# Mutating a nanobody against 2-isopropylmalate synthase

The target was bacterial 2-isopropylmalate synthase, possibly a single domain of it: MTHRFTTTVELNGKTATGLRVPAEVIEAIGVGKKPPVRVTIGGHTYRSTVAVYSGDYMLPLSAINREAARVSAGDVVEVELEHDTAPRTVDVPDVLANALDARPGARAAFDALSYSKQLQRVLSVESAKQDETRQRRIQAIVDELSA

The starting nanobody, numbered sequentially along its chain, was: QVQLVESGGGLVQAGGSLRLSCAVSGRTLDVLAYGWFRQAPGKEREFVAGIDLIFDFTYVADSAKGRFTISRDNAKNSVYLQMDSLKPEDTALYYCAARTEEPTGDYREPKDYDYWGQGTQVTVSS

Here is the predicted structure of the unmutated complex.
Amino acid sequence: MTHRFTTTVELNGKTATGLRVPAEVIEAIGVGKKPPVRVTIGGHTYRSTVAVYSGDYMLPLSAINREAARVSAGDVVEVELEHDTAPRTVDVPDVLANALDARPGARAAFDALSYSKQLQRVLSVESAKQDETRQRRIQAIVDELSA
Amino acid sequence: QVQLVESGGGLVQAGGSLRLSCAVSGRTLDVLAYGWFRQAPGKEREFVAGIDLIFDFTYVADSAKGRFTISRDNAKNSVYLQMDSLKPEDTALYYCAARTEEPTGDYREPKDYDYWGQGTQVTVSS
Repeated sequence: MTHRFTTTVELNGKTATGLRVPAEVIEAIGVGKKPPVRVTIGGHTYRSTVAVYSGDYMLPLSAINREAARVSAGDVVEVELEHDTAPRTVDVPDVLANALDARPGARAAFDALSYSKQLQRVLSVESAKQDETRQRRIQAIVDELSA
Repeated sequence: QVQLVESGGGLVQAGGSLRLSCAVSGRTLDVLAYGWFRQAPGKEREFVAGIDLIFDFTYVADSAKGRFTISRDNAKNSVYLQMDSLKPEDTALYYCAARTEEPTGDYREPKDYDYWGQGTQVTVSS
């Protein structure tokens, strides 16, 4: 079932953004306070999990997803939420996947990490603005998982 | 194992500022969130500020909003709490904490953090 509401893209700190989810939407989904969801804004769909921040329900909205949805902090957006019952998977960028595959056992060690730990490492690589930084982060991840 | 060591506490007059630091070592790539908590004598440990490392999303307890800021420096493996406009009621032992377990939850709950520092004392005189 798809749940629709309007909210503002909220700036958190300097660059982080989130979407405030009305409590009645969380209740209507009916799978607890932290449901895994598919989020659609501006024609762009991404997977996330509702978080509780000081009694409010929030969905983190990364820079990558903001860009894909063509939204900015302060924009009023219509949000569609759906309970996400699919197993959670992380899309591993080719540059990281190739490096993991090149070291014996590293890809298997990466796959054994939890979803959040896989995602943290992928986002660390994807957020690098310079190639030198990206390669250094990739190497650190591979070294950690090859030990 | 993640290891946390706080510093930067001390005695300060009301209205003053302090910057707390938390040096982080060990398996830092396993950390999903950091938090600052505090405990005054005779009270339960309470949430002050937290940061989600996946999205750098931060939040601050209502009692400290507009006065305290959490940040981190990945290059130095450090977490900071900038405390401005300090009040006597901010007097407490301040702890840095890390969460390495899934799922990501309410950043206010001490039980959701599995690594803790020893604490640094902040005393605000009137």

All structures and mutation effects described here were inferred from computer predictions, not measured.

## Leu32Arg/Tyr59Val

The first mutant altered two binder loops. Leu32 in CDR1 rested against target Ser116, and Tyr59 in CDR2 against target Tyr53. The modelled interaction got far weaker, so the starting design remained the incumbent, the best so far. No reliable pose emerged for the mutant, leaving no contacts to show which mutation was responsible.

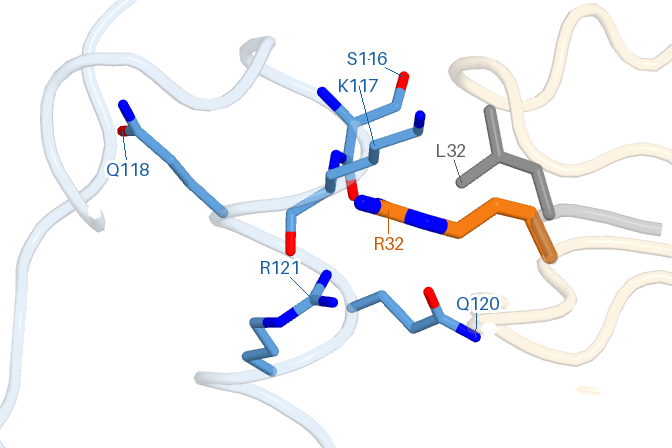
Leu32Arg laid onto the earlier pose, with the old side chain gray, the new one orange, and target Ser116, Lys117, Gln118, Gln120 and Arg121 blue. Each close-up shows one of several predicted models, with close polar atoms joined by dashes; a bond that most other predictions lack is treated as absent in the text.

## Phe55Tyr/Glu102Arg

Binder Phe55 in CDR2 lay against target Pro60, while Glu102 in CDR3 hydrogen-bonded to target Ser114 and Ser116. Replacing both was expected to hurt badly. The binder again could not be placed with confidence. Arginine may be a poor substitute for a hydrogen-bond acceptor beside those serines, but neither mutation was tested alone.

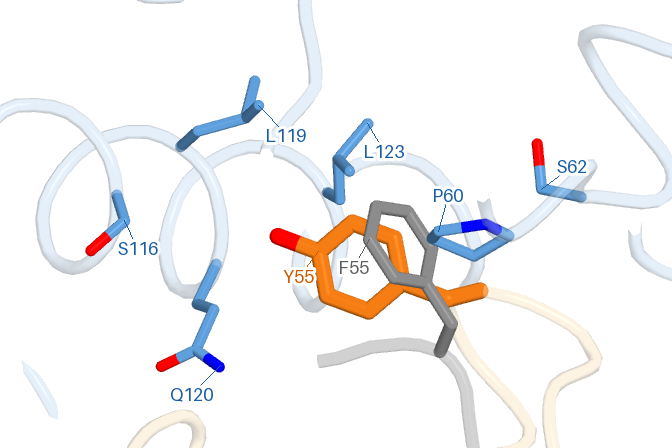
Phe55Tyr with target Pro60, Ser62, Ser116, Leu119, Gln120 and Leu123.

## Val31Ile

Val31 in CDR1 only grazed target Gln120. Lengthening it by one carbon was expected to enhance affinity, and the mutant became the incumbent. Ile31 made a backbone hydrogen bond to Gln120. Elsewhere, binder Glu101 gained a salt bridge with target Lys117, and binder Asp30 no longer sat near the like-charged target Glu144. The benefit may therefore have come from how the loops settled, more than from direct side-chain packing.

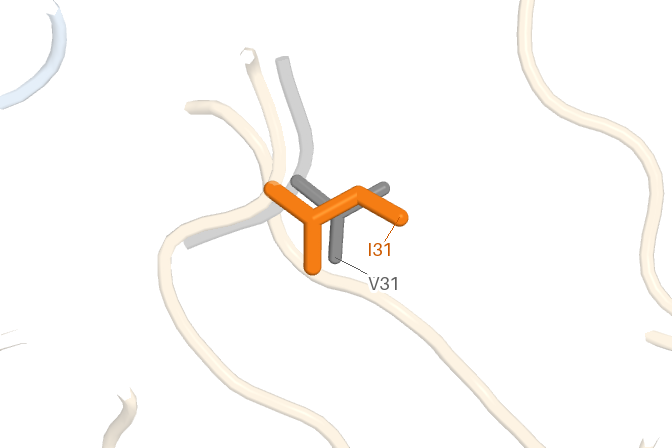
Val31Ile, with no target residue near enough to be drawn.

## Thr58Ala

Thr58 in CDR2 hydrogen-bonded to target Asn12 through both backbone and side chain. Alanine was expected to reduce affinity and was not kept. Ala58 merely brushed Asn12, and binder Phe57 lost its packing there too. Removing the hydroxyl probably loosened this edge of the interface.

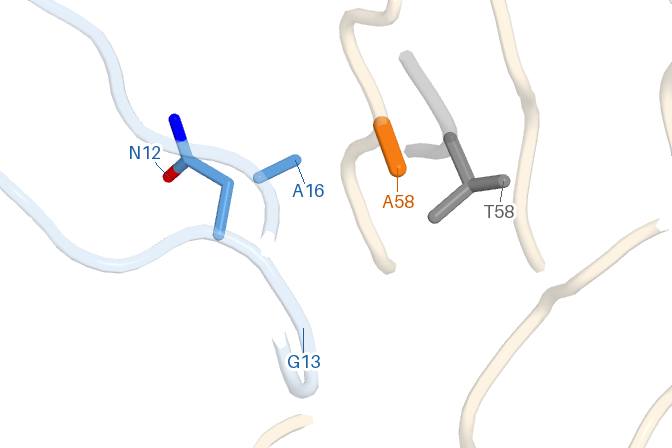
Thr58Ala beside target Asn12, Gly13 and Ala16.

## Phe55Gln/Thr58Ala

This mutant combined the same loss of binder Thr58, the partner of target Asn12, with a glutamine in place of the Phe55 ring on target Pro60. Predicted affinity was about unchanged, and the incumbent stayed. The bonds to Asn12 vanished again, but Gln55 kept the Pro60 contact and hydrogen-bonded to the backbone of target Thr49. Since Thr58Ala alone had been unfavorable, the glutamine apparently made up the difference.

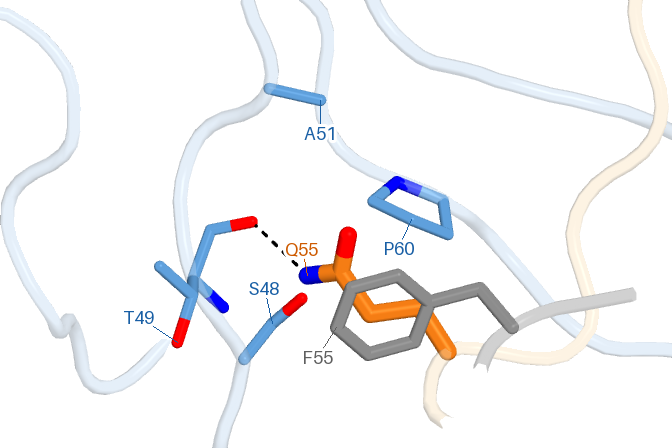
Phe55Gln with target Ser48, Thr49, Ala51 and Pro60.

## Thr104Lys

Thr104 in CDR3 made only glancing contact with target Lys34. With lysine there, the modelled interaction held about steady, and the mutation was not adopted. Lys104 was just as peripheral, which may explain why its charge mattered little. Binder Asp30 also drifted back toward target Glu144.

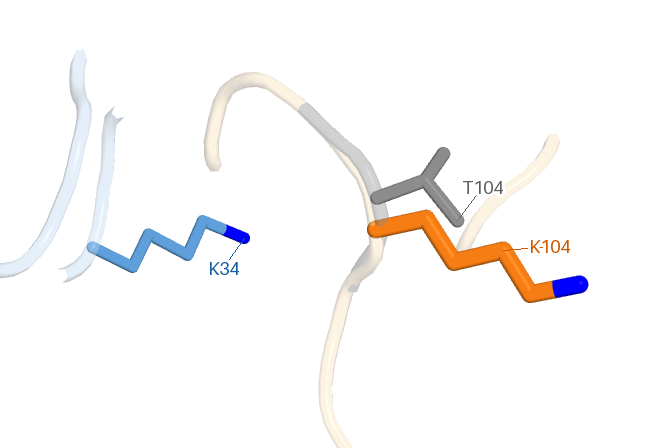
Thr104Lys near target Lys34.

## Leu29Phe/Arg108Thr

Leu29 in CDR1 nestled against target Arg121 and Ile141, with a backbone hydrogen bond to the arginine. Arg108 in CDR3 leaned on target Ser54. The pair of mutations was expected to help, and both were carried forward.

Phe29 kept the leucine's contacts and reached target Ala140 and Glu144, while Thr108 settled against target Tyr53. Binder Arg27 gained a hydrogen bond to the Glu144 backbone. The larger ring plausibly filled more of the space between the target's helices, although the credit could not be divided between the mutations.

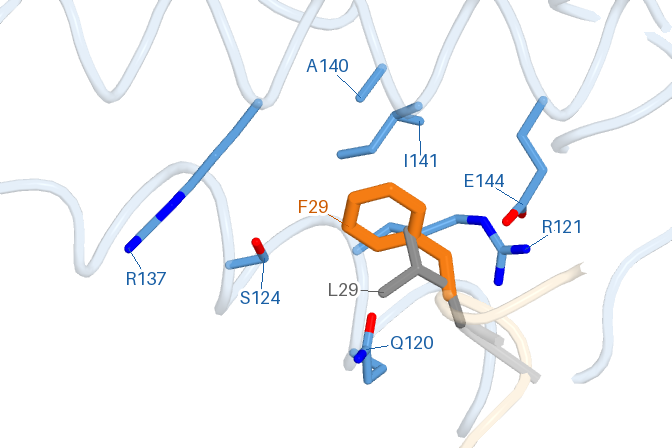
Leu29Phe among target Gln120, Arg121, Ser124, Arg137, Ala140, Ile141 and Glu144.

## Leu53Asp/Tyr59Met

In CDR2, Leu53 scarcely reached target Gln120, whereas Tyr59 now touched target Asn12 and Tyr53. The modelled interaction got weaker, and the pair was dropped. Asp53 gained a hydrogen bond and packing with Gln120, but Met59 retained only the Tyr53 contact, and binder Tyr107 came away from target Val52. Losing the aromatic ring, or partly burying a charge, may have outweighed the new bond.

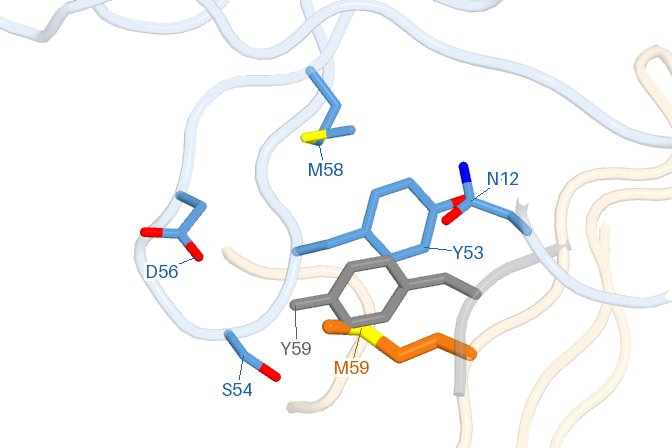
Tyr59Met with target Asn12, Tyr53, Ser54, Asp56 and Met58.

## Gly105Asp

Gly105 in CDR3 skimmed target Lys34 and Val52. Aspartate was expected neither to help nor to hurt, so the incumbent stood. Asp105 did form a salt bridge with target Lys33. Such pairs often add little at a protein surface, where water already accommodates both charges well.

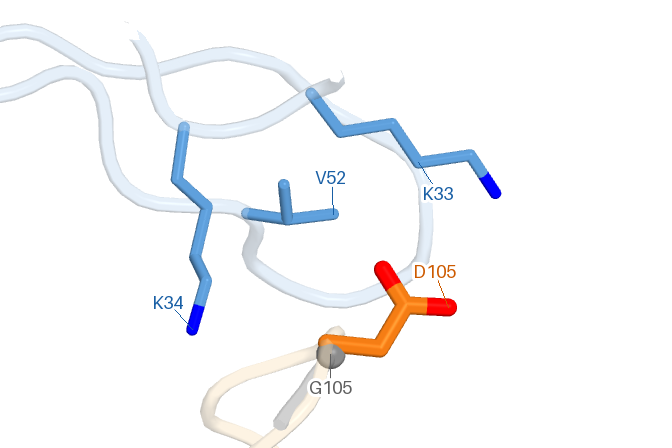
Gly105Asp near target Lys33, Lys34 and Val52.

## Asp56Lys

Asp56 in CDR2 lay just within reach of target Ala16. Reversing its charge left predicted affinity much the same, and the aspartate stayed. Lys56 made only faint contact with target Asn12 and Ala16, suggesting that neither charge had a real partner here.

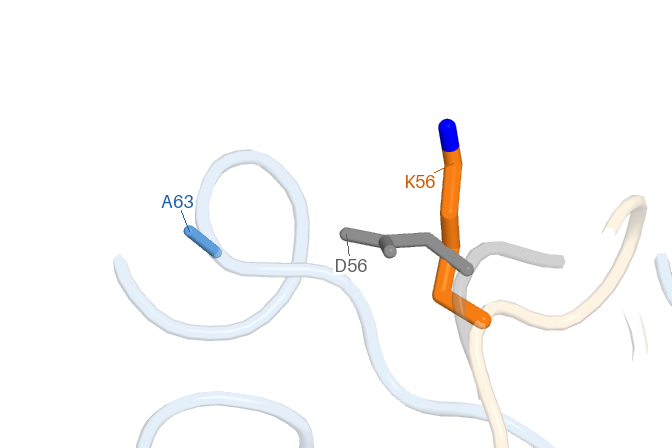
Asp56Lys with target Ala63.

## Phe57Met/Gly105Gln

Binder Phe57 sat against target Thr17, Tyr53, Met58 and Pro60, while binder Gly105 lay at the fringe of target Lys34 and Val52. These mutations were expected to reduce affinity and were discarded. Met57 held on to Met58 and Pro60 but lost Thr17 and Tyr53, and Gln105 remained marginal. Because position 105 had tolerated aspartate, the missing ring was the likelier cause: a slender methionine covers a broad patch less well.

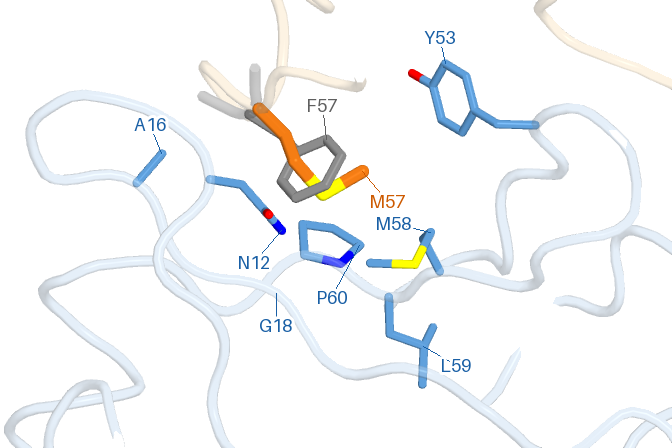
Phe57Met among target Asn12, Ala16, Gly18, Tyr53, Met58, Leu59 and Pro60.

## Phe55Gln

Binder Phe55, still resting on target Pro60, was now replaced on its own. The modelled interaction got stronger, making this mutant the incumbent. Gln55 again preserved the Pro60 contact and hydrogen-bonded to the backbone of target Thr49, and binder Ile54 gained packing against target Ser116. Glutamine seemed to suit the site because its methylenes can lie against proline while its amide makes a bond that phenylalanine cannot.

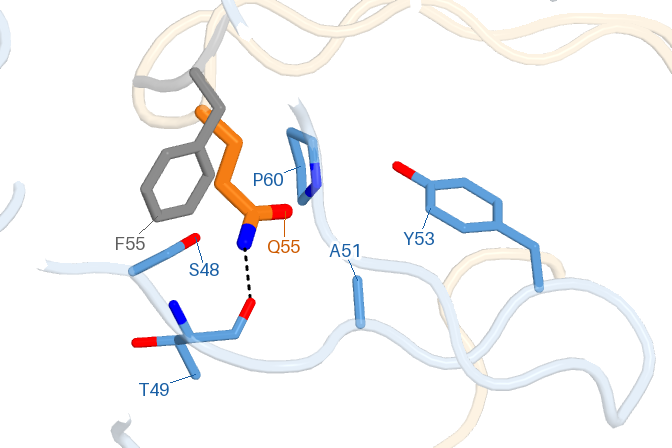
Phe55Gln beside target Ser48, Thr49, Ala51, Tyr53 and Pro60.

## Thr58Ala

In this incumbent, binder Thr58 only brushed target Asn12 and Ala16. Alanine was expected to make no real difference and was not retained. Ala58 made the same light contacts. The threonine's hydrogen bonds to Asn12 had already gone, which probably explains why a once costly mutation had become harmless.

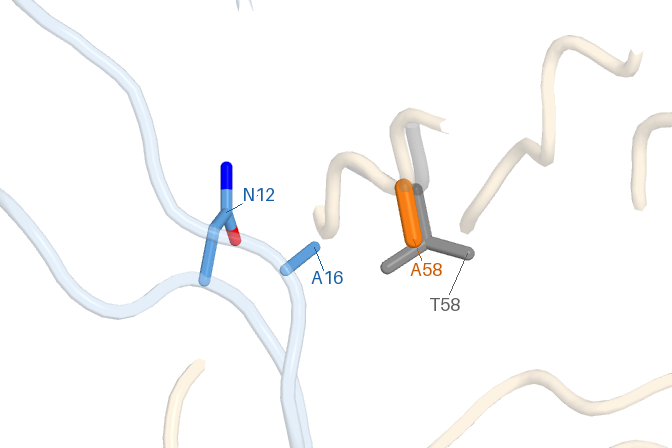
Thr58Ala near target Asn12 and Ala16.

## Tyr59Ser

Binder Tyr59 lay against target Tyr53. Shrinking it to serine was expected to hurt, so the tyrosine stayed. Ser59 still touched Tyr53, and binder Phe47 and Val60 picked up contacts with that ring. However, binder Phe57 lost target Thr17 and Tyr53, and binder Tyr107 lost target Val52, as it had in the mutant carrying Met59. The tyrosine may help hold its aromatic neighbors in place.

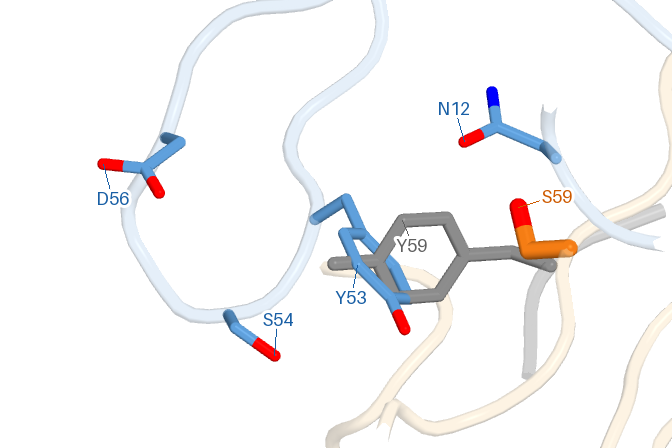
Tyr59Ser with target Asn12, Tyr53, Ser54 and Asp56.

## Asp106Leu

Asp106 in CDR3 pressed against target Val52 and Tyr53 and hydrogen-bonded to the backbone of target Ser54 and Gly55. With leucine, the modelled interaction got far weaker, and the incumbent was unchanged. Leu106 kept only a trace of contact with Val52, and the salt bridge from binder Glu101 to target Lys117 also disappeared. Leucine resembles aspartate in shape, but its side chain cannot accept hydrogen bonds, so the loop probably lost an anchor.

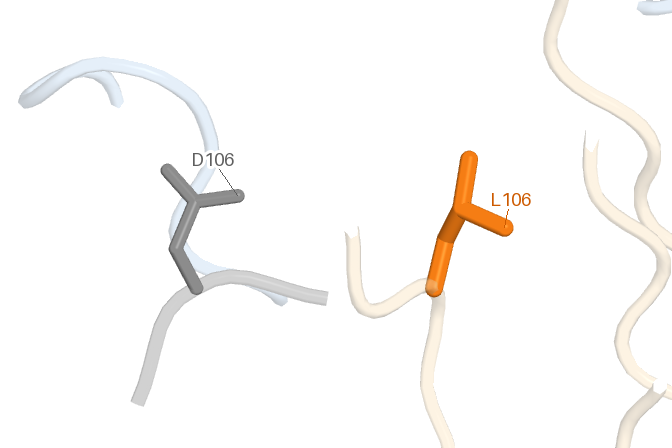
Asp106Leu with the old binder laid onto the new pose and no target residue near enough to be drawn.

## Phe29Tyr/Asp106Glu

Binder Phe29 fitted against target Arg121, Ser124, Ala140, Ile141 and Glu144, while binder Asp106 held the target stretch from Val52 to Gly55. Together, these conservative mutations were expected to reduce affinity, and neither was kept. Glu106 preserved the hydrogen bonds to the target backbone, though its packing shifted from Tyr53 to Ser54. Tyr29 lost the Ser124 contact and the backbone bond to Arg121. Either site may have had little room for extra atoms.

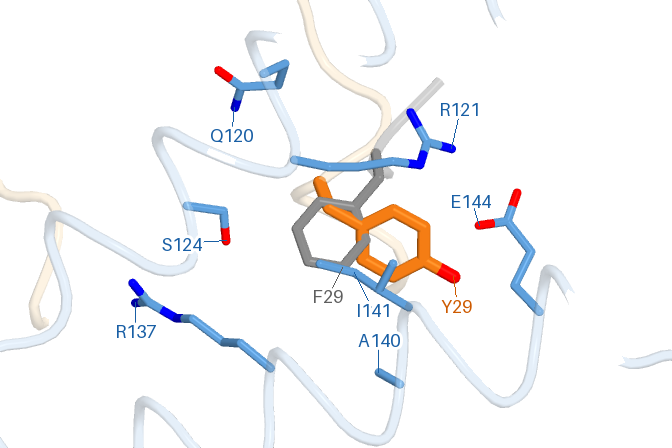
Phe29Tyr among target Gln120, Arg121, Ser124, Arg137, Ala140, Ile141 and Glu144.

## Asp30Gln

Asp30 in CDR1 touched target Lys117 and formed a salt bridge with target Arg121, but also sat near the negative target Glu144. Predicted affinity hardly moved with glutamine, and the incumbent remained. Gln30 hydrogen-bonded to Glu144 but gave up the salt bridge, and binder Arg27 lost its own bridge to Glu144. Relieved repulsion and lost attraction may have roughly cancelled.

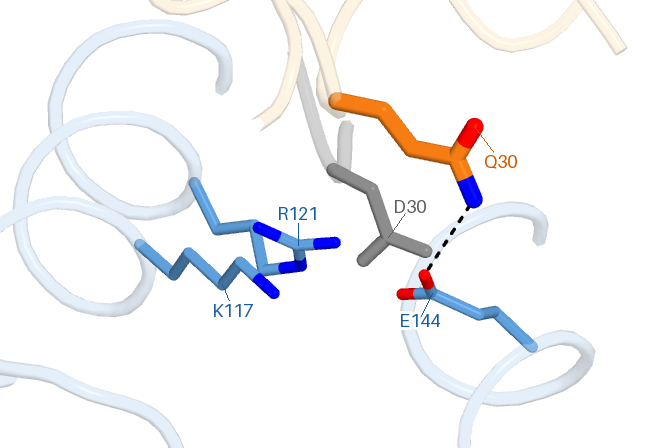
Asp30Gln with target Lys117, Arg121 and Glu144.

## The final design: Leu29Phe/Val31Ile/Phe55Gln/Arg108Thr

The best design overall was: QVQLVESGGGLVQAGGSLRLSCAVSGRTFDILAYGWFRQAPGKEREFVAGIDLIQDFTYVADSAKGRFTISRDNAKNSVYLQMDSLKPEDTALYYCAARTEEPTGDYTEPKDYDYWGQGTQVTVSS

With these four mutations, the modelled interaction was far stronger than at the start, and the interface was predicted with confidence.

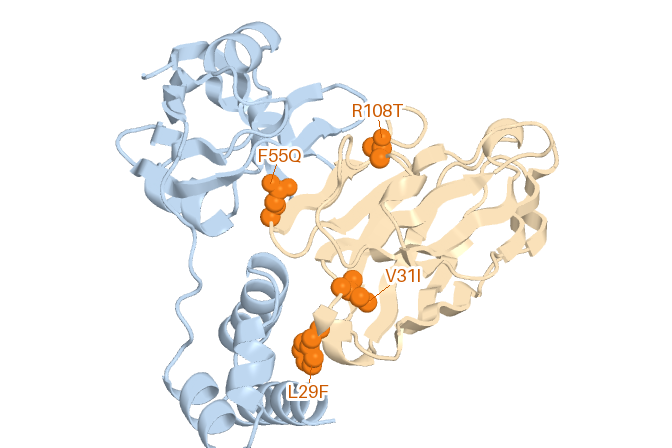
The final complex, with the target pale blue, the binder pale orange and the side chains that differ from the start shown as orange spheres.

## What this target wants from a binder

Along the target's helices, the predictions favored hydrophobic binder residues: isoleucine at 31 and phenylalanine at 29, although the latter was only introduced together with Thr108. Polar contacts surrounded them, including salt bridges from binder Arg27, Asp30 and Glu101 to target Glu144, Arg121 and Lys117, respectively.

Around target Tyr53, they favored an aromatic cluster of binder Phe57, Tyr59 and Tyr107, with the most direct evidence for Tyr59. Where the target offered its backbone, they favored polar side chains able to bond to it: binder Gln55 for target Thr49, and binder Asp106 for target Ser54 and Gly55.

The predictions argued against a hydrophobic residue at binder position 106 and against removing the rings at 57 and 59. Arginine at 32 or 102 was also suspect, though each was tried only within a pair. New charges at the peripheral positions 56, 104 and 105 were expected to add little, even when one formed a salt bridge.